# A nanobody against methionyl-tRNA formyltransferase

The starting design is a 118-residue nanobody set against bacterial methionyl-tRNA formyltransferase, which it meets through CDR2, CDR3 and part of its framework. All structures and changes in binding described here are computed, not measured.

Target sequence: MGSIIIATSQPRNRYLASTISERLASDVRLITRKEELSKELLRELCPDWIFLPHWSYIVPPEIYENFRTVVFHMTDLPFGRGGSPLQNLIVRGFETTQLSAIQCQEGLDTGPIYLKEPLELSGSAEDILRRAARIIEEMIVRIVRESPVPVPQEGEIVEFRRRKPEDSELTGATFPDLKSVYNFIRMLDGEGYPPAFLRLGSFRMEFGNAEMQEGEIRASVRIRRDD

Starting nanobody: QVQLVESGGGLVQAGGSLRLSCVVSGSDFSKSVMGWYRQAPGKQRELVAAISSSGFTYYVDSVKGRFTISKDNAKKTVYLQMNSLKPEDTADYFCNLRSWRSLGEQVWGQGTQVTVSS

The two are predicted to dock like this:
């Protein structure tokens, strides 16, 4: 039995606290806000592990240097370090990726690797992120049970650029085929991503729920004021 | 009722070593987070080292490499091995017990004085 902190900025991952507590018979504390993850709390709790699935904040050195601190990234590291990994993979035509669990350290996505597991990139961004949460659940259980020694990253470093909201505009992209249009819509179809859009005067048409059929894509559209 | 009794303090010259012990009664020691704190005259009590219920250890920077916290579940005892002692380590040292389930509740020992002469 051990003690575990799970810190996540995404509501879809909050269930991990209860399921991990049950599966590992462990004391688990869920953290969802930046200010909750403090040096003071950690000194009081003295956790065995800190897992940070989709944590939106910088982890300060006093935390990752003193506590075993694990982050998760949806690429085959060191390929794809940086922001917007899901979208950067889909626009490159990937149908699968590796979900990497790494030790948090200085530098973006540079830490040694605890585990890698395959992740299918089918469906919407929301579908993919929920699938990732299930894989992260299994990775956490395995890491706690096996305590693997993390291994330094090896291979070609490829860095991804973080996408901006304006990058979601369909007219700014190139589409060699219908599947590329489908991929553009679905990769942005998830909570927290600016959806794919076209401008309509002072309004914008936002696309979601894309389904690809022979010769066409069907999607839902929301029209709202631009801004 | 939970009680913590520290021992092992004393006077030692700089560079020397001491081993502190804290015996716990009246609790489920194996499920507790144990800590050593210290308080120098005129200062606030500060954490020195902590050990989780499963044996994971944490040290503040000023003692890393010099101090080692450990425990013996059968004897319900937590230890602090202090090596390479410095005059700055002079303080009352206190044992602390906490549970993850009731973090607002903690138990302190009476303290044991450590004096490091130059």
């Amino acid at each position: 039995m051990g003690s575990i902190i799970i810190a996540t900025s995404q509501p879809r991952n909050r269930y991990l606290a209860s399921t991990i507590s049950e599966r590992l018979a462990s004391d688990v504390r869920l953290i969802t806000r930046k200010e909750e993850l403090s040096k003071e709390l950690l000194r009081e709790l003295c956790p065995d592990w800190i897992f940070l699935p989709h944590w939106s904040y910088i982890v300060p050195p006093e935390i990752y240097e003193n506590f075993r601190t694990v982050v998760f990234h949806m690429t085959d590291l060191p390929f794809g370090r940086g922001g917007s990994p899901l979208q950067n993979l889909i626009v490159r035509g990937f149908e699968t990726t590796q979900l990497s669990a790494i030790q948090c350290q200085e530098g973006l996505d540079t830490g040694p690797i605890y585990l890698k597991e395959p992740l299918e990139l089918s469906g919407s961004a929301e579908d993919i992120l929920r699938r990732a949460a299930r894989i992260i659940e299994e990775m956490i259980v395995r890491i706690v049970r096996e305590s693997p020694v993390p291994v330094p990253q090896e291979g070609e470093i490829v860095e991804f650029r973080r996408r901006k909201p304006e990058d979601s505009e369909l007219t700014g992209a190139t589409f060699p085929d219908l599947k590329s249009v489908y991929n553009f819509i679905r990769m942005l179809d998830g909570e927290g991503y600016p959806p794919a859009f076209l401008r309509l005067g002072s309004f914008r048409m936002e696309f979601g729920n894309a389904e690809m059929q022979e010769g066409e894509i069907r999607a839902s559209v929301r029209i709202r004021r631009d801004d | 009722q939970v009680q913590l009794v520290e021992s092992g303090g004393g006077l030692v010259q700089a560079g020397g070593s001491l081993r502190l012990s804290c015996v716990v009664s009246g609790s489920d020691f194996s499920k507790s987070v144990m800590g050593w704190y210290r308080q120098a005259p005129g200062k606030q009590r500060e954490l020195v080292a902590a050990i989780s219920s499963s044996g994971f250890t944490y040290y503040v920077d000023s003692v890393k490499g010099r101090f080692t916290i450990s425990k013996d579940n059968a004897k319900k005892t937590v230890y602090l091995q202090m090596n390479s002692l410095k005059p700055e380590d002079t303080a009352d040292y206190f044992c602390n017990l906490r549970s993850w389930r009731s973090l607002g509740e903690q138990v302190w020992g009476q303290g044991t004085q450590v004096t490091v002469s130059s």

Numbering is sequential along each chain and follows no antibody scheme. In CDR2, Ser52 and Ser54 hydrogen bond to target Asp48, while Phe56 and Tyr58 lie against target Phe67 and its neighbours. In CDR3, Trp100 rests where the target's strands meet Leu45 and Pro47. Binder Arg98 and Arg101 form salt bridges with target Glu44 and Asp27, respectively.

Each mutant is made from, and compared with, the best design so far, called the parent sequence.

## Phenylalanine 56 to leucine, arginine 98 to threonine

Where these mutations are made, predicted affinity falls sharply. In the parent sequence, Phe56 lies against target Asp48, Phe67 and Arg68, and Arg98 pairs with target Glu44. The mutant cannot be placed reliably. Threonine cannot form the salt bridge, which may matter, but either mutation could be responsible.

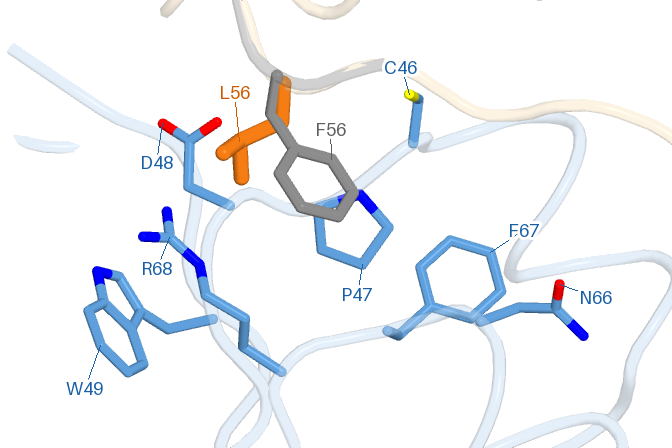
Phenylalanine 56 to leucine, overlaid on the parent pose near target Asp48, Phe67 and Arg68, with the old side chain gray, the new one orange and target residues blue. Here and below, any dashes link polar atoms that lie close in one sampled model; the discussion ignores those that don't recur across predictions.

## Isoleucine 51 to aspartate, serine 52 to threonine

This pair is predicted to render the binder far less potent at binding. Binder Ile51 only grazes target Cys46, while Ser52 sits against it and bonds to target Asp48. No dependable pose emerges. A charge at 51 might unsettle the nanobody's own packing, or threonine's methyl group might crowd the hydrogen bond.

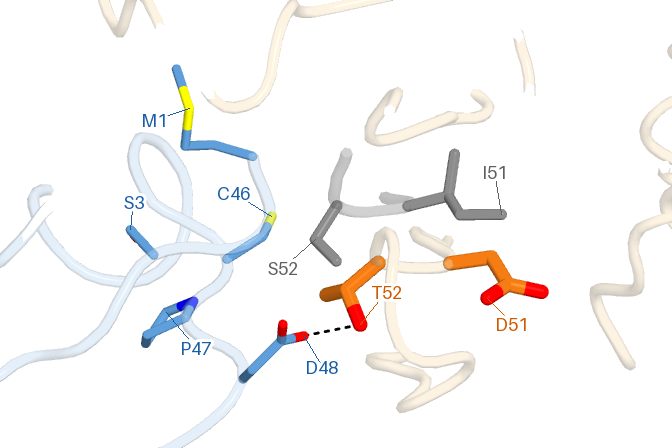
Isoleucine 51 to aspartate and serine 52 to threonine, near target Cys46, Pro47 and Asp48.

## Serine 52 to glycine, leucine 103 to isoleucine

This mutant's affinity is estimated to be lower than the parent sequence's. Glycine gives up the hydrogen bond to target Asp48 and hardly reaches Cys46. Isoleucine loses leucine's contact with target Leu45 and merely brushes Arg29. Both losses plausibly contribute.

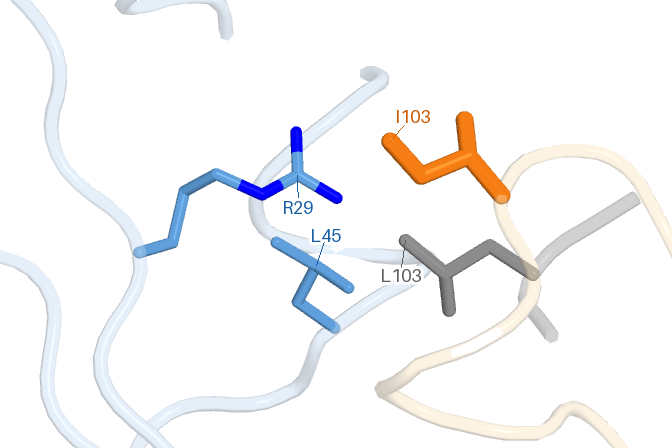
Leucine 103 to isoleucine, with target Arg29 and Leu45.

## Isoleucine 51 to phenylalanine, serine 54 to histidine

The prediction flags this pair as probably much looser than the parent sequence. Rings replace Ile51, at the edge of target Cys46, and Ser54, a hydrogen-bond partner of target Asp48. The added bulk may distort CDR2, though the pose is too uncertain to tell.

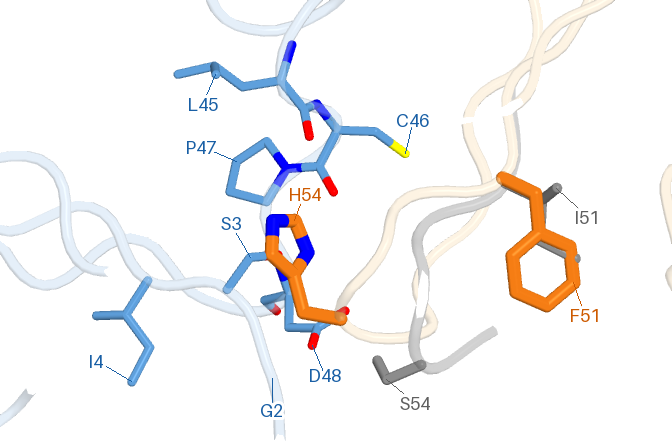
Isoleucine 51 to phenylalanine and serine 54 to histidine, overlaid on the parent pose near target Cys46 and Asp48.

## Tryptophan 100 to phenylalanine, arginine 101 to leucine

Weighed against the parent sequence, this mutant's modelled binding is judged better. Phe100 keeps tryptophan's contacts with target Ser3, Ile4, Asp27, Val28, Arg29, Leu45 and Pro47, but loses the hydrogen bond to the Leu45 backbone. Leu101 trades the salt bridge with target Asp27 for simple packing.

Both new residues now hydrogen bond through their backbones to target Arg29, suggesting that the smaller side chains let the loop settle more favorably. Neither can be credited alone, and both carry forward into the new parent sequence.

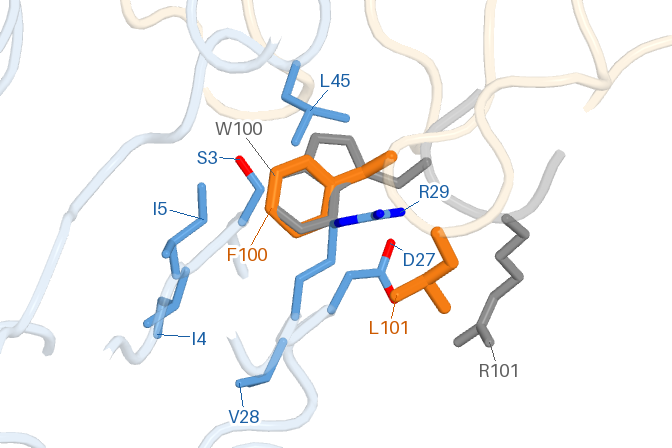
Tryptophan 100 to phenylalanine and arginine 101 to leucine, with target Ile4, Asp27, Arg29 and Leu45.

## Serine 54 to lysine, phenylalanine 100 to tryptophan

With these mutations, computed affinity drops steeply. Lys54 lies along target Met1, Gly2 and Asp48 without serine's hydrogen bond. The restored tryptophan loses phenylalanine's contacts with target Ile4, Val28 and Arg29, including the backbone bond, and binder Val33 leaves target Leu45. Both loops appear to fit less well.

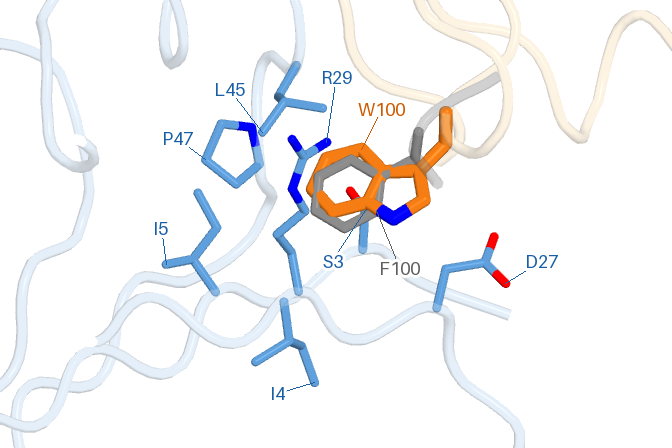
Phenylalanine 100 to tryptophan, among target Ser3, Asp27, Leu45 and Pro47.

## Serine 53 to glutamate, phenylalanine 100 to isoleucine

These mutations are expected to make the nanobody a weaker binder. Ser53 skims target Gly2 and Ser3, whereas glutamate rests on Gly2 and brings its negative charge close to Asp48. Ile100 keeps most of phenylalanine's contacts, exchanging target Val28 for Ile5.

Elsewhere, binder Tyr37 and the Ser54 backbone gain hydrogen bonds, while Val33 and Phe56 lose some packing. Charge repulsion is a plausible cause, but it cannot be separated from the loss of the ring.

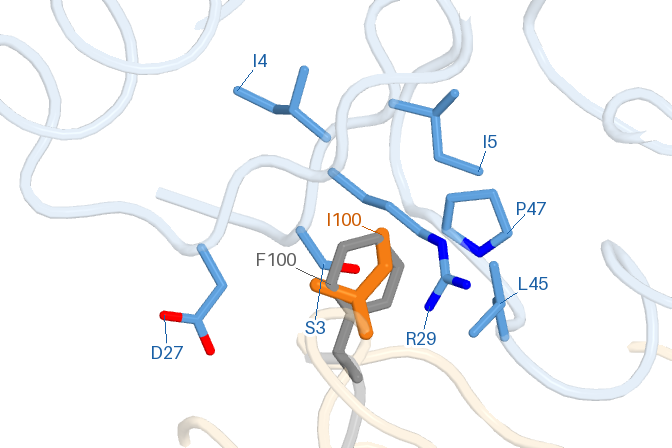
Phenylalanine 100 to isoleucine, among target Ile4, Ile5, Arg29 and Leu45.

## Phenylalanine 56 to lysine, leucine 101 to tyrosine

Estimated affinity is far below that of the parent sequence. Phe56 had contacted target Asp48, Phe67 and Arg68, and Leu101 target Asp27 and Arg29. Lysine might be unwelcome near Arg68, or tyrosine too bulky, but without a trustworthy pose these remain guesses.

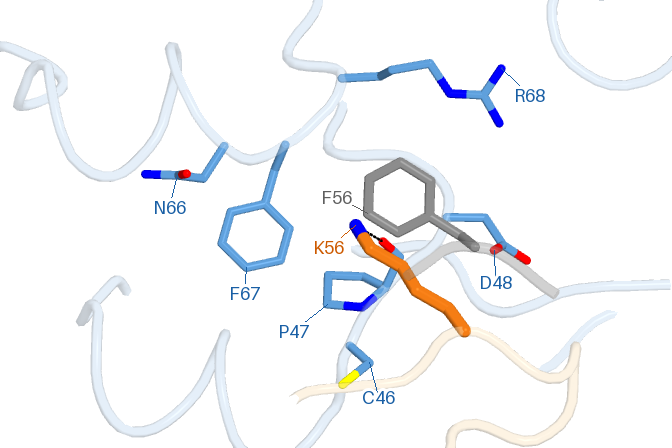
Phenylalanine 56 to lysine, near target Asp48, Phe67 and Arg68.

## Serine 52 to lysine, leucine 101 to tyrosine

This pair is flagged as probably far looser in the modelling, with no settled pose. Lysine puts a long chain where a small serine fits against target Cys46 and Asp48. Crowding there is plausible, although tyrosine again replaces the leucine beside target Asp27 and may share the blame.

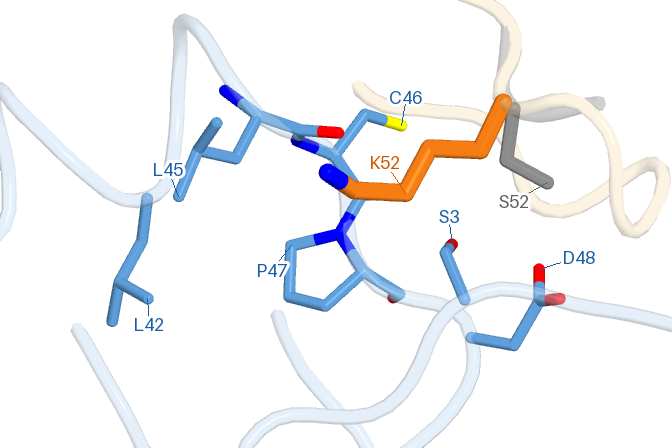
Serine 52 to lysine, overlaid on the parent pose near target Cys46, Pro47 and Asp48.

## Serine 54 to aspartate, leucine 101 to histidine

Compared with the parent sequence, predicted binding is judged much worse. The new contacts are uncertain. Aspartate would turn a hydrogen-bond partner of target Asp48 into a like charge, and histidine may not reproduce leucine's fit against target Asp27.

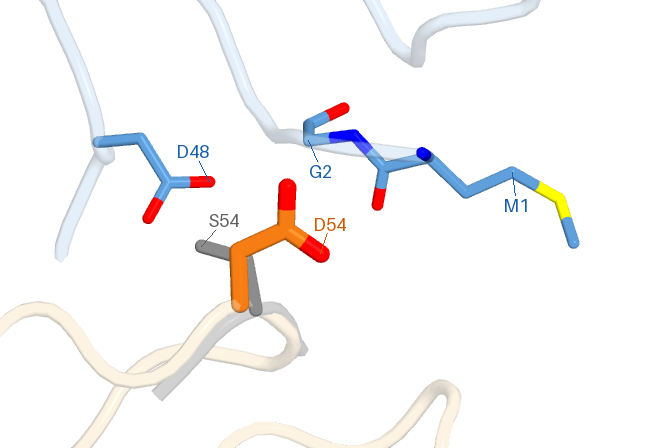
Serine 54 to aspartate, with target Met1, Gly2 and Asp48.

## Phenylalanine 56 to glycine, phenylalanine 100 to methionine

Where both rings are replaced, predicted affinity plunges, and no clear pose is found. Glycine offers no side chain to target Asp48, while flexible methionine may fill the site by target Leu45 and Pro47 less well than a flat ring.

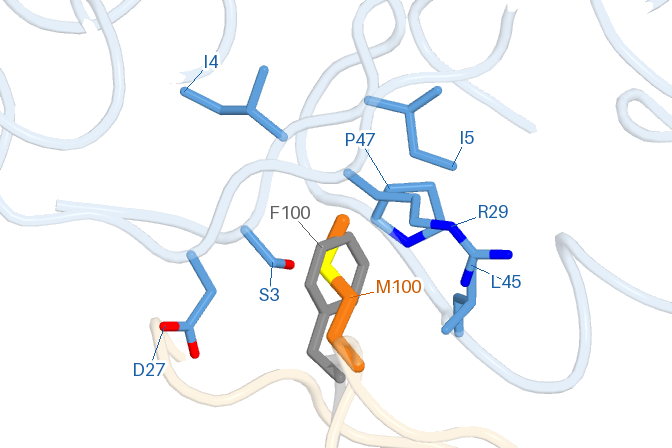
Phenylalanine 100 to methionine, among target Ile4, Arg29, Leu45 and Pro47.

## Phenylalanine 56 to arginine, phenylalanine 100 to tryptophan

This combination is predicted to leave the binder far less potent at binding, with its placement unresolved. Arginine would bring positive charge to where Phe56 meets target Arg68. Tryptophan, as in its earlier pairing with Leu101, may cost the backbone bond to target Arg29.

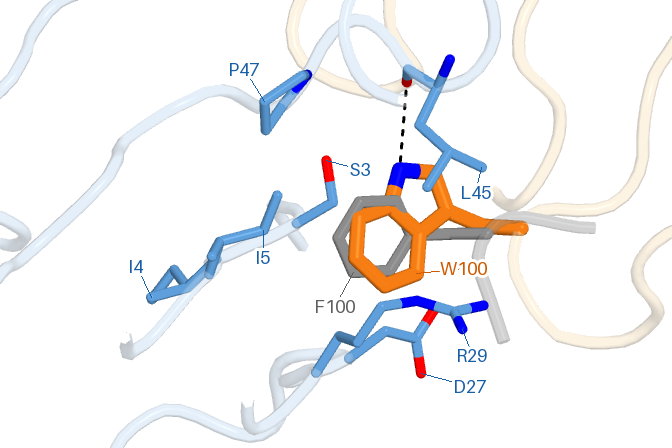
Phenylalanine 100 to tryptophan, near target Asp27, Arg29 and Leu45.

## Serine 52 to aspartate, serine 54 to arginine

This mutant's affinity is estimated to be much lower than the parent sequence's. Both hydroxyls that bond to target Asp48 are gone, and no reliable pose remains. Asp52 may repel that carboxylate, and arginine, despite its complementary charge, may be too long to stand in for serine.

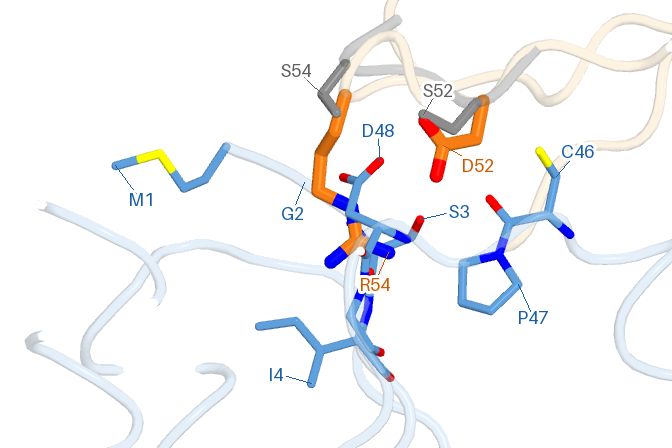
Serine 52 to aspartate and serine 54 to arginine, overlaid on the parent pose near target Gly2, Cys46 and Asp48.

## Arginine 98 to asparagine, serine 102 to asparagine

The prediction marks this pair as probably looser than the parent sequence. Arg98 lies along target Glu44 and bonds to its backbone, while the shorter asparagine scarcely reaches it. Position 102 loses only a glancing contact with target Arg29, so the change at 98 seems the likelier cause.

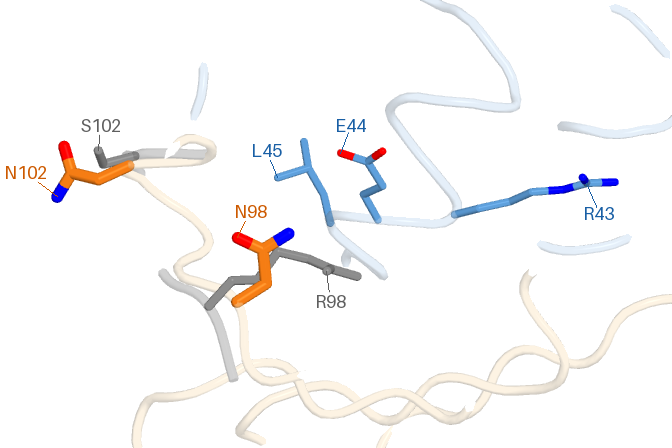
Arginine 98 to asparagine and serine 102 to asparagine, with target Arg43, Glu44 and Leu45.

## Serine 32 to tyrosine, phenylalanine 56 to serine

Set against the parent sequence, this mutant's computed binding is judged better. Ser56 gives up the ring's contacts with target Phe67 and Arg68 but hydrogen bonds to Asp48, joining binder Ser52 and Ser54. Binder Tyr37 gains a hydrogen bond to target Glu44, and binder Leu103 now rests against that glutamate too.

The added hydroxyl at 56 is an appealing explanation. Position 32 makes no lasting target contact before or after, though an indirect contribution remains possible. Both mutations are kept.

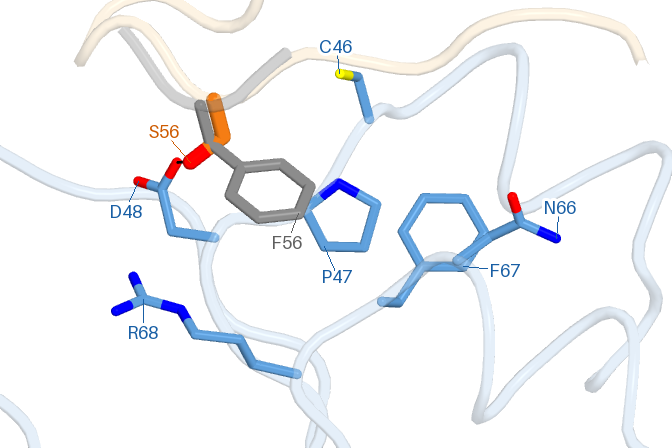
Phenylalanine 56 to serine, near target Asp48, Phe67 and Arg68.

## What this target wants from a binder

The best design combines serine 32 to tyrosine, phenylalanine 56 to serine, tryptophan 100 to phenylalanine and arginine 101 to leucine. It is predicted to bind far better than the start, with a confidently modelled interface.

Final nanobody: QVQLVESGGGLVQAGGSLRLSCVVSGSDFSKYVMGWYRQAPGKQRELVAAISSSGSTYYVDSVKGRFTISKDNAKKTVYLQMNSLKPEDTADYFCNLRSFLSLGEQVWGQGTQVTVSS

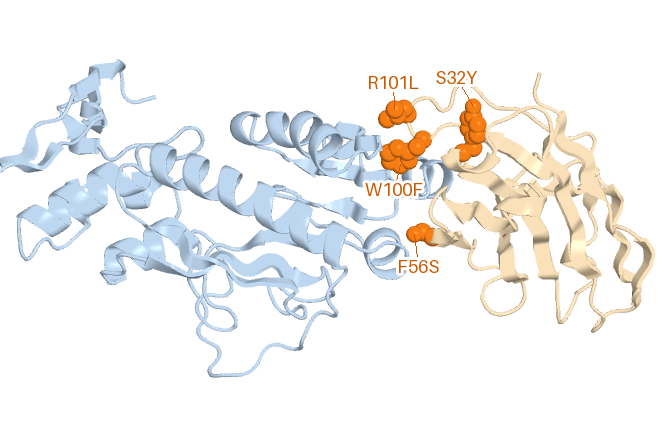
The whole final complex, with the target pale blue, the binder pale orange and side chains that differ from the start as orange spheres.

In CDR2, the predictions favor small hydrogen-bond donors, with serines at 52, 54 and 56 gathered around target Asp48. In CDR3, they favor Phe100 paired with Leu101, the ring nestled between the target's strands and Leu45, and both backbones bonded to target Arg29.

They also favor keeping the long, positive Arg98 at target Glu44 and the hydrophobic Leu103 at target Leu45. Binder Val33, Tyr37, Leu47, Ala50, Tyr58 and Lys64 complete the interface but were never varied.

Mutants with charged or bulky residues at binder positions 52 to 54, positive charge at 56, a shorter side chain at 98 or a replacement for Phe100 all fare worse. Because every mutation came with a partner, these are patterns and not isolated effects, but the predictions favor avoiding them.